A lone tryptophan sat among leucines and alanines on the helical face of the target, a tetratricopeptide repeat protein from Streptomyces coeruleorubidus. That face and an adjoining loop formed the site for an 88-residue helical minibinder. Every structure and binding outcome described here was computed rather than measured.

Target sequence: MAGRPGSRHRTRPHHHRRPRLQLSPTIAEAAWRPLAQHAMAAFNLGVLLAEAGRDQEAEEMYRRAADTGDTDAANNLGILLTNAGRDQEAEEMYRRATDTGHTKGAFNLGILLTKAGRDQEAEEMYRRATDTGHTTAAHNLGNLLGKFGRTDSAYNG

Starting binder: SSEKDKKKAKKEFKKLVEEFQKKSKEIAEDEDKDSDTKMKLINKLIRKYRKKIRKVAKKYKVPKSEVVAVLLQIVPTVFQVYQFIFNN

Structure prediction before any mutation:
């Protein structure tokens, strides 16, 4: 452990007055990228940015949170991508959420697949969402089965 | 009238933004809480004030562009509060 001279820098910040938060009305875009390393902060900023119509910034925040395993971020990114017409990317995000058991991710993937005419895949996704408690998915599953002439009694009612 | 409602809504939005800024700053500067606790409190505060903003918007039937403008005022505060928590 010889040759560790950097420890003396640790005392200088603490001999100043206690830091206080000074709020500015604006933030430079590059300043928020380090916060993307914290999944919870990235997700919540993504939600605020998306609601504020800052979709490109929301996408970056959601993607960084999703990359750490946040399934709500993956699902919300899927929604953002769907609204932007980027359906292939949206499918990848919904599958990522679905693979870890995210109920709404499976439901949203079912909707996307139905729009694409991929009904057999949509059925599987609606069944998974239904099995984890999504009631609208059960209705969509029933409608889909009716389209093919199948009427399972569990879904007619 | 509609103009009177717009003026009342702007006054309420300004109050909510100022309340959010004050409360989020108090949480960030609290010496008795660790970063994880501060993060959870900030996240709960954000959800609470988003709900309050939507409630005011519904009450006065303000256009979506006004709601977006109010949310844009909160974004810098949230960013700076998180940055402060992580740096201290």
């Amino acid at each position: 452990m010889a040759g560790r001279p950097g420890s003396r820098h640790r005392t200088r910040p603490h001999h100043h007055r206690r830091p206080r938060l000074q709020l500015s009305p604006t933030i430079a875009e590059a300043a928020w990228r380090p916060l993307a390393q914290h999944a919870m902060a990235a997700f919540n900023l993504g939600v605020l940015l998306a609601e504020a119509g800052r979709d490109q910034e929301a996408e970056e925040m959601y993607r960084r949170a999703a990359d750490t395993g946040d399934t709500d971020a993956a699902n919300n990114l899927g929604i953002l991508l769907t609204n932007a017409g980027r359906d292939q990317e949206a499918e990848e995000m919904y599958r990522r959420a679905t693979d870890t058991g995210h109920t709404k991710g499976a439901f949203n993937l079912g909707i996307l697949l139905t729009k694409a005419g991929r009904d057999q895949e949509a059925e599987e996704m609606y069944r998974r969402a239904t099995d984890t408690g999504h009631t609208t998915a059960a209705h969509n599953l029933g409608n889909l089965l009716g389209k093919f002439g199948r009427t399972d009694s569990a879904y007619n009612g | 009238s509609s103009e009177k409602d717009k003026k009342k809504a702007k006054k309420e939005f300004k109050k909510l933004v100022e309340e959010f800024q004050k409360k989020s700053k108090e949480i960030a500067e609290d010496e008795d809480k660790d970063s994880d606790t501060k993060m959870k409190l900030i996240n709960k505060l954000i959800r609470k004030y988003r709900k309050k903003i939507r409630k005011v918007a519904k009450k006065y039937k303000v256009p979506k562009s006004e709601v977006v403008a109010v949310l844009l005022q909160i974004v810098p505060t949230v960013f700076q509060v998180y940055q402060f928590i992580f740096n201290n």

Trial 1 made the binder mutations N43L and L71F. Asn43, in helix 2, had touched target Met40 and hydrogen-bonded to Asn44, while Leu71, in helix 3, lay against target Glu51. Predicted binding was essentially unchanged, so the starting design remained the current lead. Leu43 lost the hydrogen bond and Phe71 additionally reached target Leu48 and Ala52, changes that may have offset each other.

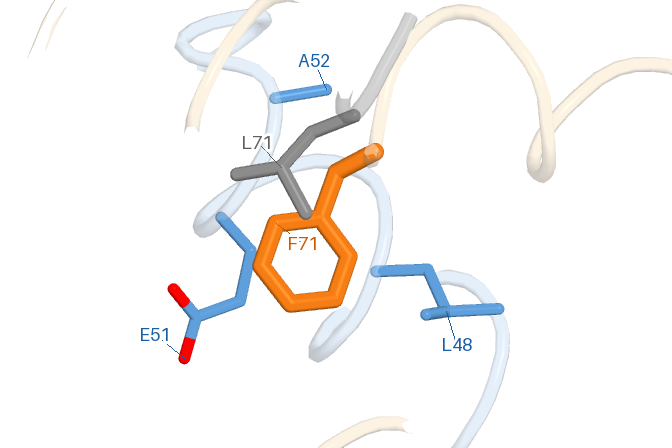
L71F with target Leu48, Glu51 and Ala52, showing the old side chain in gray, the new in orange and the target in blue. Dashes in these pictures mark polar contacts in a single prediction; the text follows the consensus of the predictions, so the two can differ.

Trial 2 combined V78I and F84R in helix 3. Val78 had rested on target Leu45 and Leu48, and Phe84 on the target loop from Pro19 to Leu21. The calculation disfavored the pair. No reliable pose emerged, though an arginine could plausibly have been repelled by this arginine-rich loop.

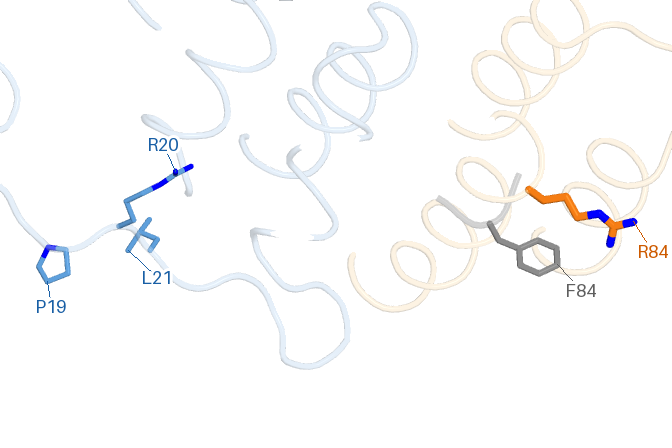
F84R with target Pro19, Arg20 and Leu21.

In trial 3, V68A shortened a helix 3 side chain that touched target Ala52. The variant was predicted to bind much more tightly and became the current lead. Ala68 kept the contact, suggesting that a methyl group fitted this spot better than a branched side chain. Alanine's preference for helices may also have helped.

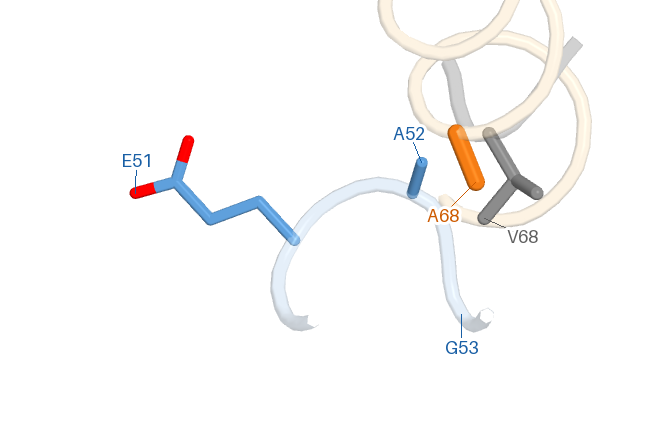
V68A with target Glu51, Ala52 and Gly53.

Trial 4 introduced Q80H in helix 3, where glutamine had touched target Leu23, Ser24 and Ile27 and hydrogen-bonded to the Ser24 backbone. The prediction hardly moved, and the mutation was dropped. His80 added a bond to the backbone of target Thr26 but left Leu23 and Ile27, apparently an even trade.

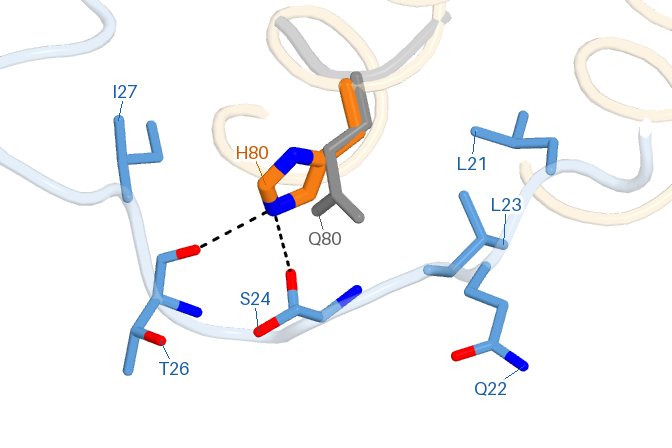
Q80H with target Leu23, Ser24, Thr26 and Ile27.

Trial 5 tested Q21L in helix 1, at a glutamine lying against target Leu23. The calculation showed no clear preference, and the current lead stayed. The new leucine only grazed Leu23, so its hydrophobic surface probably went unused.

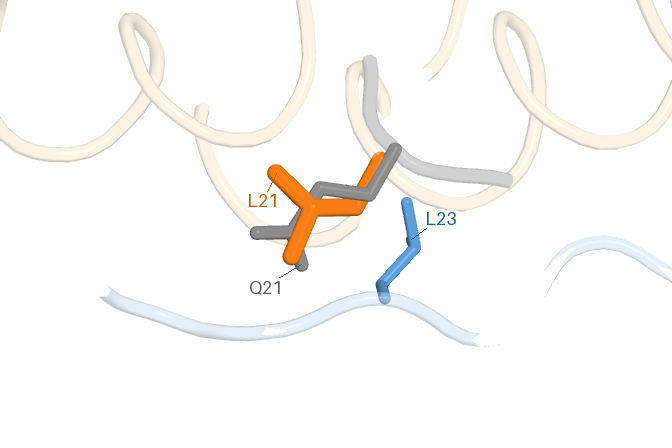
Q21L with target Leu23.

Trial 6 placed S65D, P76F and V81L along helix 3. Ser65 had no regular partner, Pro76 touched target Pro25, Thr26 and Ile27, and Val81 touched target Leu21. This design was predicted to bind more weakly. Asp65 stayed unengaged and the larger hydrophobic residues found no new partners, while binder Gln83 gained a bond to the backbone of target Ala31 and binder Asn88 left target Pro19. These contacts did not clearly explain the decline.

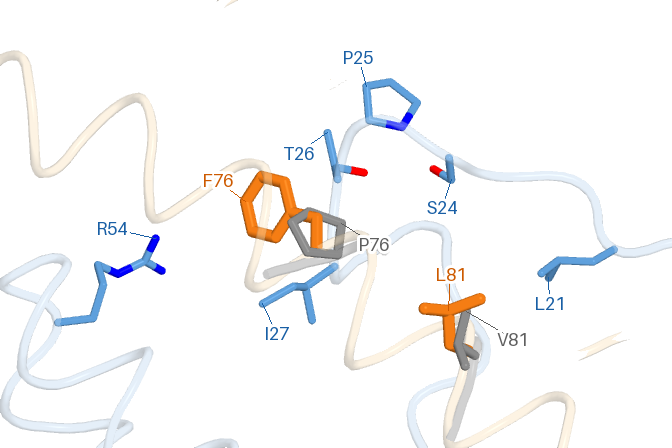
P76F and V81L with target Leu21, Pro25, Thr26 and Ile27.

Trial 7 brought together E29H, V78M and N88L. Glu29, in helix 1, had formed a salt bridge with target Arg20 and hydrogen bonds with Arg18 and Leu21. Val78 lay on target Leu45 and Leu48, and the terminal Asn88 on target Pro19. The combination was disfavored by the calculation. The binder shifted, all three new residues made little or no contact, and helix 1 lost its hold on the loop, perhaps for want of the glutamate.

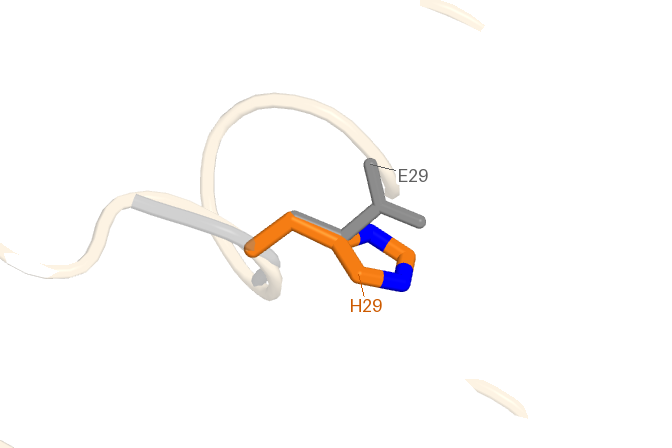
E29H, with the old binder laid onto the new pose and no target residue near enough to draw.

Trial 8 made A68I, enlarging the alanine opposite target Ala52. The resulting binder was predicted to bind far more weakly. Ile68 still met Ala52, but binder Pro76 lost target Ile27. The order of alanine, then valine, then isoleucine suggested that room here was limited.

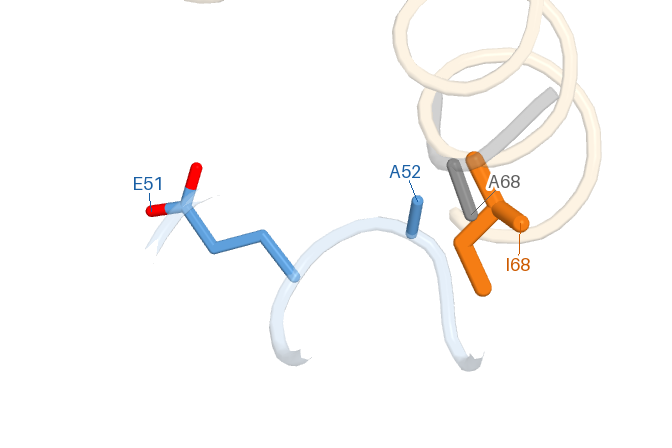
A68I with target Glu51 and Ala52, the old binder laid onto the new pose.

Trial 9 put V75Y, F79W and V81F into helix 3. Val75 had contacted target Trp32, Leu48 and Leu49; Phe79, target Ile27, Ala31, Trp32, Leu35 and Leu45; and Val81, target Leu21. The calculation strongly disfavored this set. Tyr75 exchanged Trp32 for Leu45, Trp79 kept the same partners, and Phe81 only brushed Leu21. Together, the larger side chains probably crowded the interface.

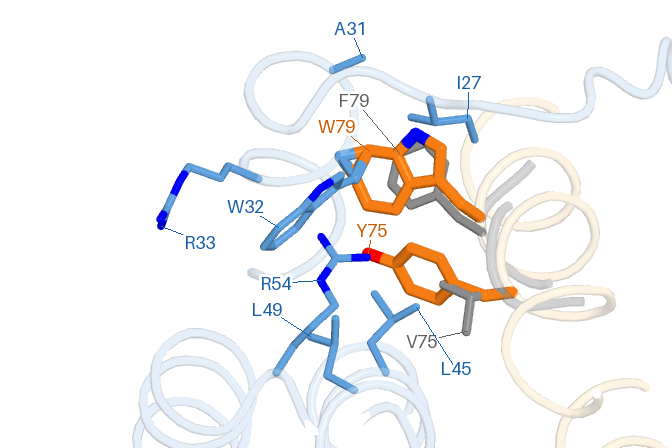
F79W and V75Y with target Ile27, Ala31, Trp32, Leu45 and Leu49.

Trial 10 paired E31D with Y82F. Glu31, in a binder loop, had formed a salt bridge with target Arg18. Tyr82, in helix 3, had lain against target Leu35, Ala41 and Leu45 and hydrogen-bonded to Asn44. Weaker binding was predicted. The shorter Asp31 lost the salt bridge, and Phe82, lacking the hydroxyl, lost Asn44 as well as Leu45. Either mutation could have been responsible.

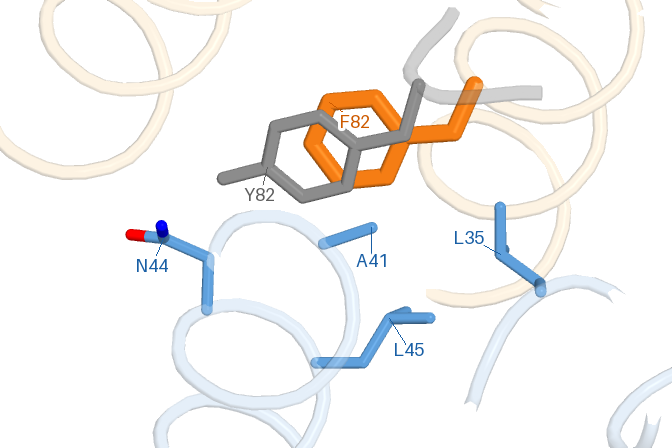
Y82F with target Leu35, Ala41, Asn44 and Leu45.

Trial 11 made L71A and N88S, where Leu71 had touched target Glu51 and Ala52, and Asn88 target Pro19. Predicted binding stayed level, and neither mutation was kept. Ala71 retained both partners while Ser88 disengaged, suggesting that neither original side chain was essential.

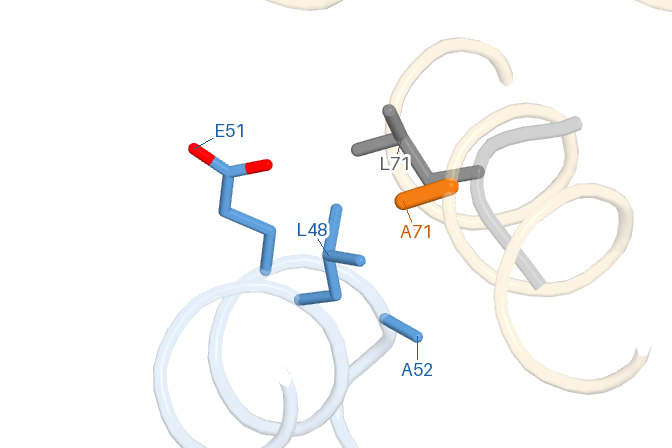
L71A with target Leu48, Glu51 and Ala52.

Trial 12 combined V75I, F79A and F84Y. Val75 and Phe79 had shared the hydrophobic patch around target Trp32, and Phe84 had lain along target Pro19 to Leu21. Favored by the calculation, this design became the current lead. Ile75 kept valine's partners, Ala79 touched only Trp32, and Tyr84 hydrogen-bonded to the Pro19 backbone while still resting on Leu21. The new bond or better-distributed bulk may have helped, but no mutation was tested alone.

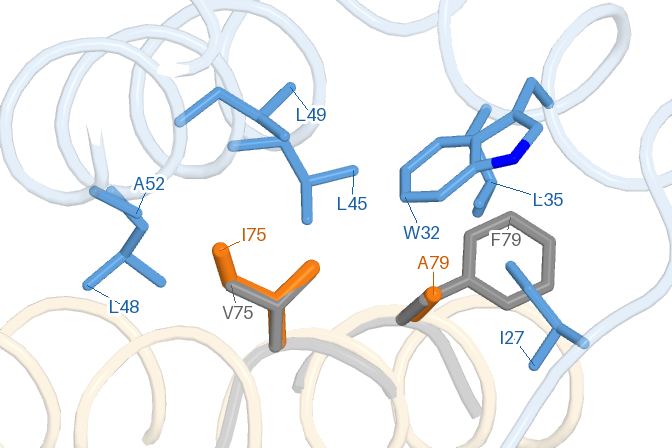
V75I and F79A with target Trp32, Leu35, Leu45, Leu48 and Leu49.

Trial 13 made K25R, R50K and Y82L, one in each helix. Lys25 had touched target Leu21 and bonded to its backbone. Arg50 had met target Val47 and Leu48 and paired with Glu51, while Tyr82 held target Asn44 and its hydrophobic neighbors. The variant was predicted to bind much more weakly. Lys50 kept the salt bridge, but Arg25 approached the like-charged target Arg20, and Leu82 lost target Asn44 and Leu45. Both the repulsion and the lost contacts may have contributed.

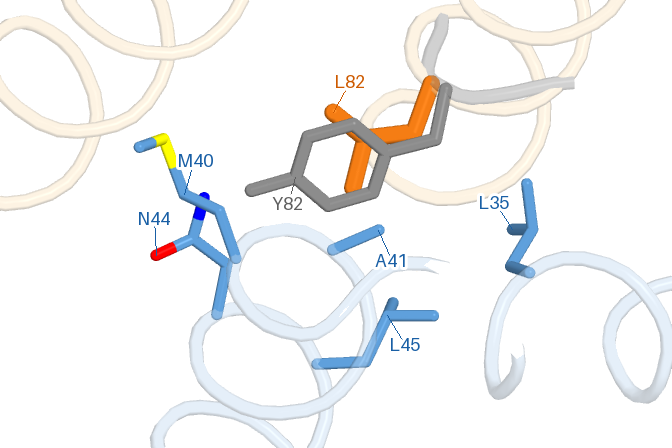
Y82L with target Leu35, Ala41, Asn44 and Leu45.

Trial 14 introduced Q21R and I75Q. Gln21 had touched target Leu23, and Ile75 target Trp32, Leu48 and Leu49. The pair was heavily disfavored by the calculation. The pose was too uncertain to interpret, although burying a polar amide in that hydrophobic patch would probably have been costly.

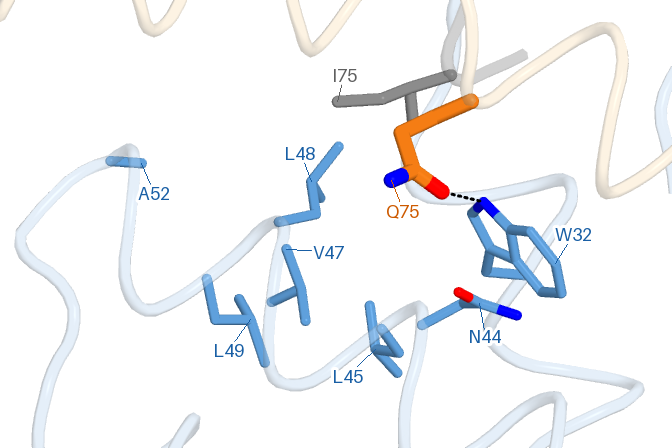
I75Q with target Trp32, Leu45, Leu48 and Leu49.

Trial 15 tested K25T and Q83L. Lys25 had bonded to the backbone of target Leu21, and Gln83, in helix 3, had rested on target Leu35. Tighter binding was predicted, making this the current lead. Thr25 still touched Leu21 without the bond, and Leu83 reached target Pro34 as well as Leu35. Leucine may have suited that nonpolar surface, and removing a positive charge near the basic loop may also have helped.

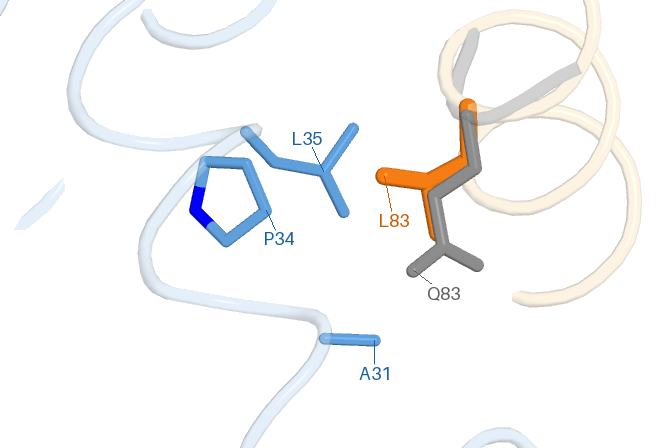
Q83L with target Ala31, Pro34 and Leu35.

Trial 16 applied N43D and Y82Q to two residues hydrogen-bonded to target Asn44. Asn43 had also touched target Met40, and Tyr82 target Leu35, Ala41 and Leu45. The design was predicted to bind far more weakly. Both bonds vanished, Asp43 made only glancing contact, and Gln82 kept just Ala41, which likely loosened this part of the interface.

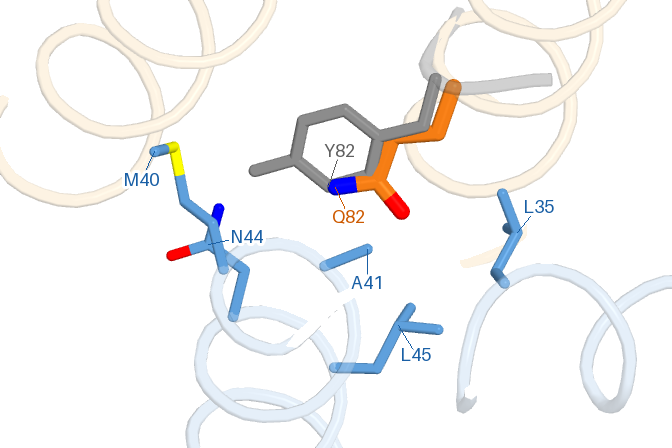
Y82Q with target Leu35, Met40, Ala41, Asn44 and Leu45.

The best design came from trial 15. It carried K25T, V68A, V75I, F79A, Q83L and F84Y, had a confidently modelled interface, and was predicted to bind far more tightly than the start.

Final binder: SSEKDKKKAKKEFKKLVEEFQKKSTEIAEDEDKDSDTKMKLINKLIRKYRKKIRKVAKKYKVPKSEVAAVLLQIIPTVAQVYLYIFNN

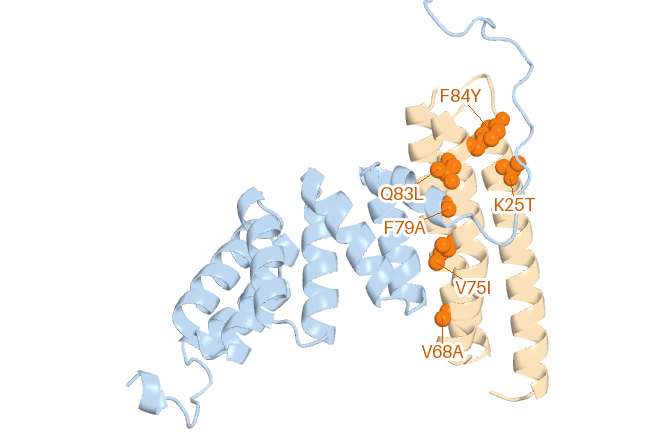
The final complex, with the target pale blue, the binder pale orange and side chains differing from the start as orange spheres.

For this target, the predictions favored a closely fitted, largely hydrophobic helix 3. The clearest preference was for a small residue at binder position 68, opposite target Ala52. Aliphatic Ile75 and Val78 covered the patch around target Leu48, Leu83 covered target Pro34 and Leu35, and alanine sufficed at 79 alongside Ile75 and Tyr84. Binder Tyr82 and Tyr84 combined ring packing with hydrogen bonds to target Asn44 and the Pro19 backbone, while binder Glu29 and Gln80 bonded to the backbone of the target loop.

The calculations disfavored bulk at binder position 68 and every design lacking Tyr82. They also argued against several enlarged aromatics in the middle of helix 3, glutamine at 75 and added arginines near the basic loop. Apart from position 68, these warnings all came from combined mutations and remained tentative.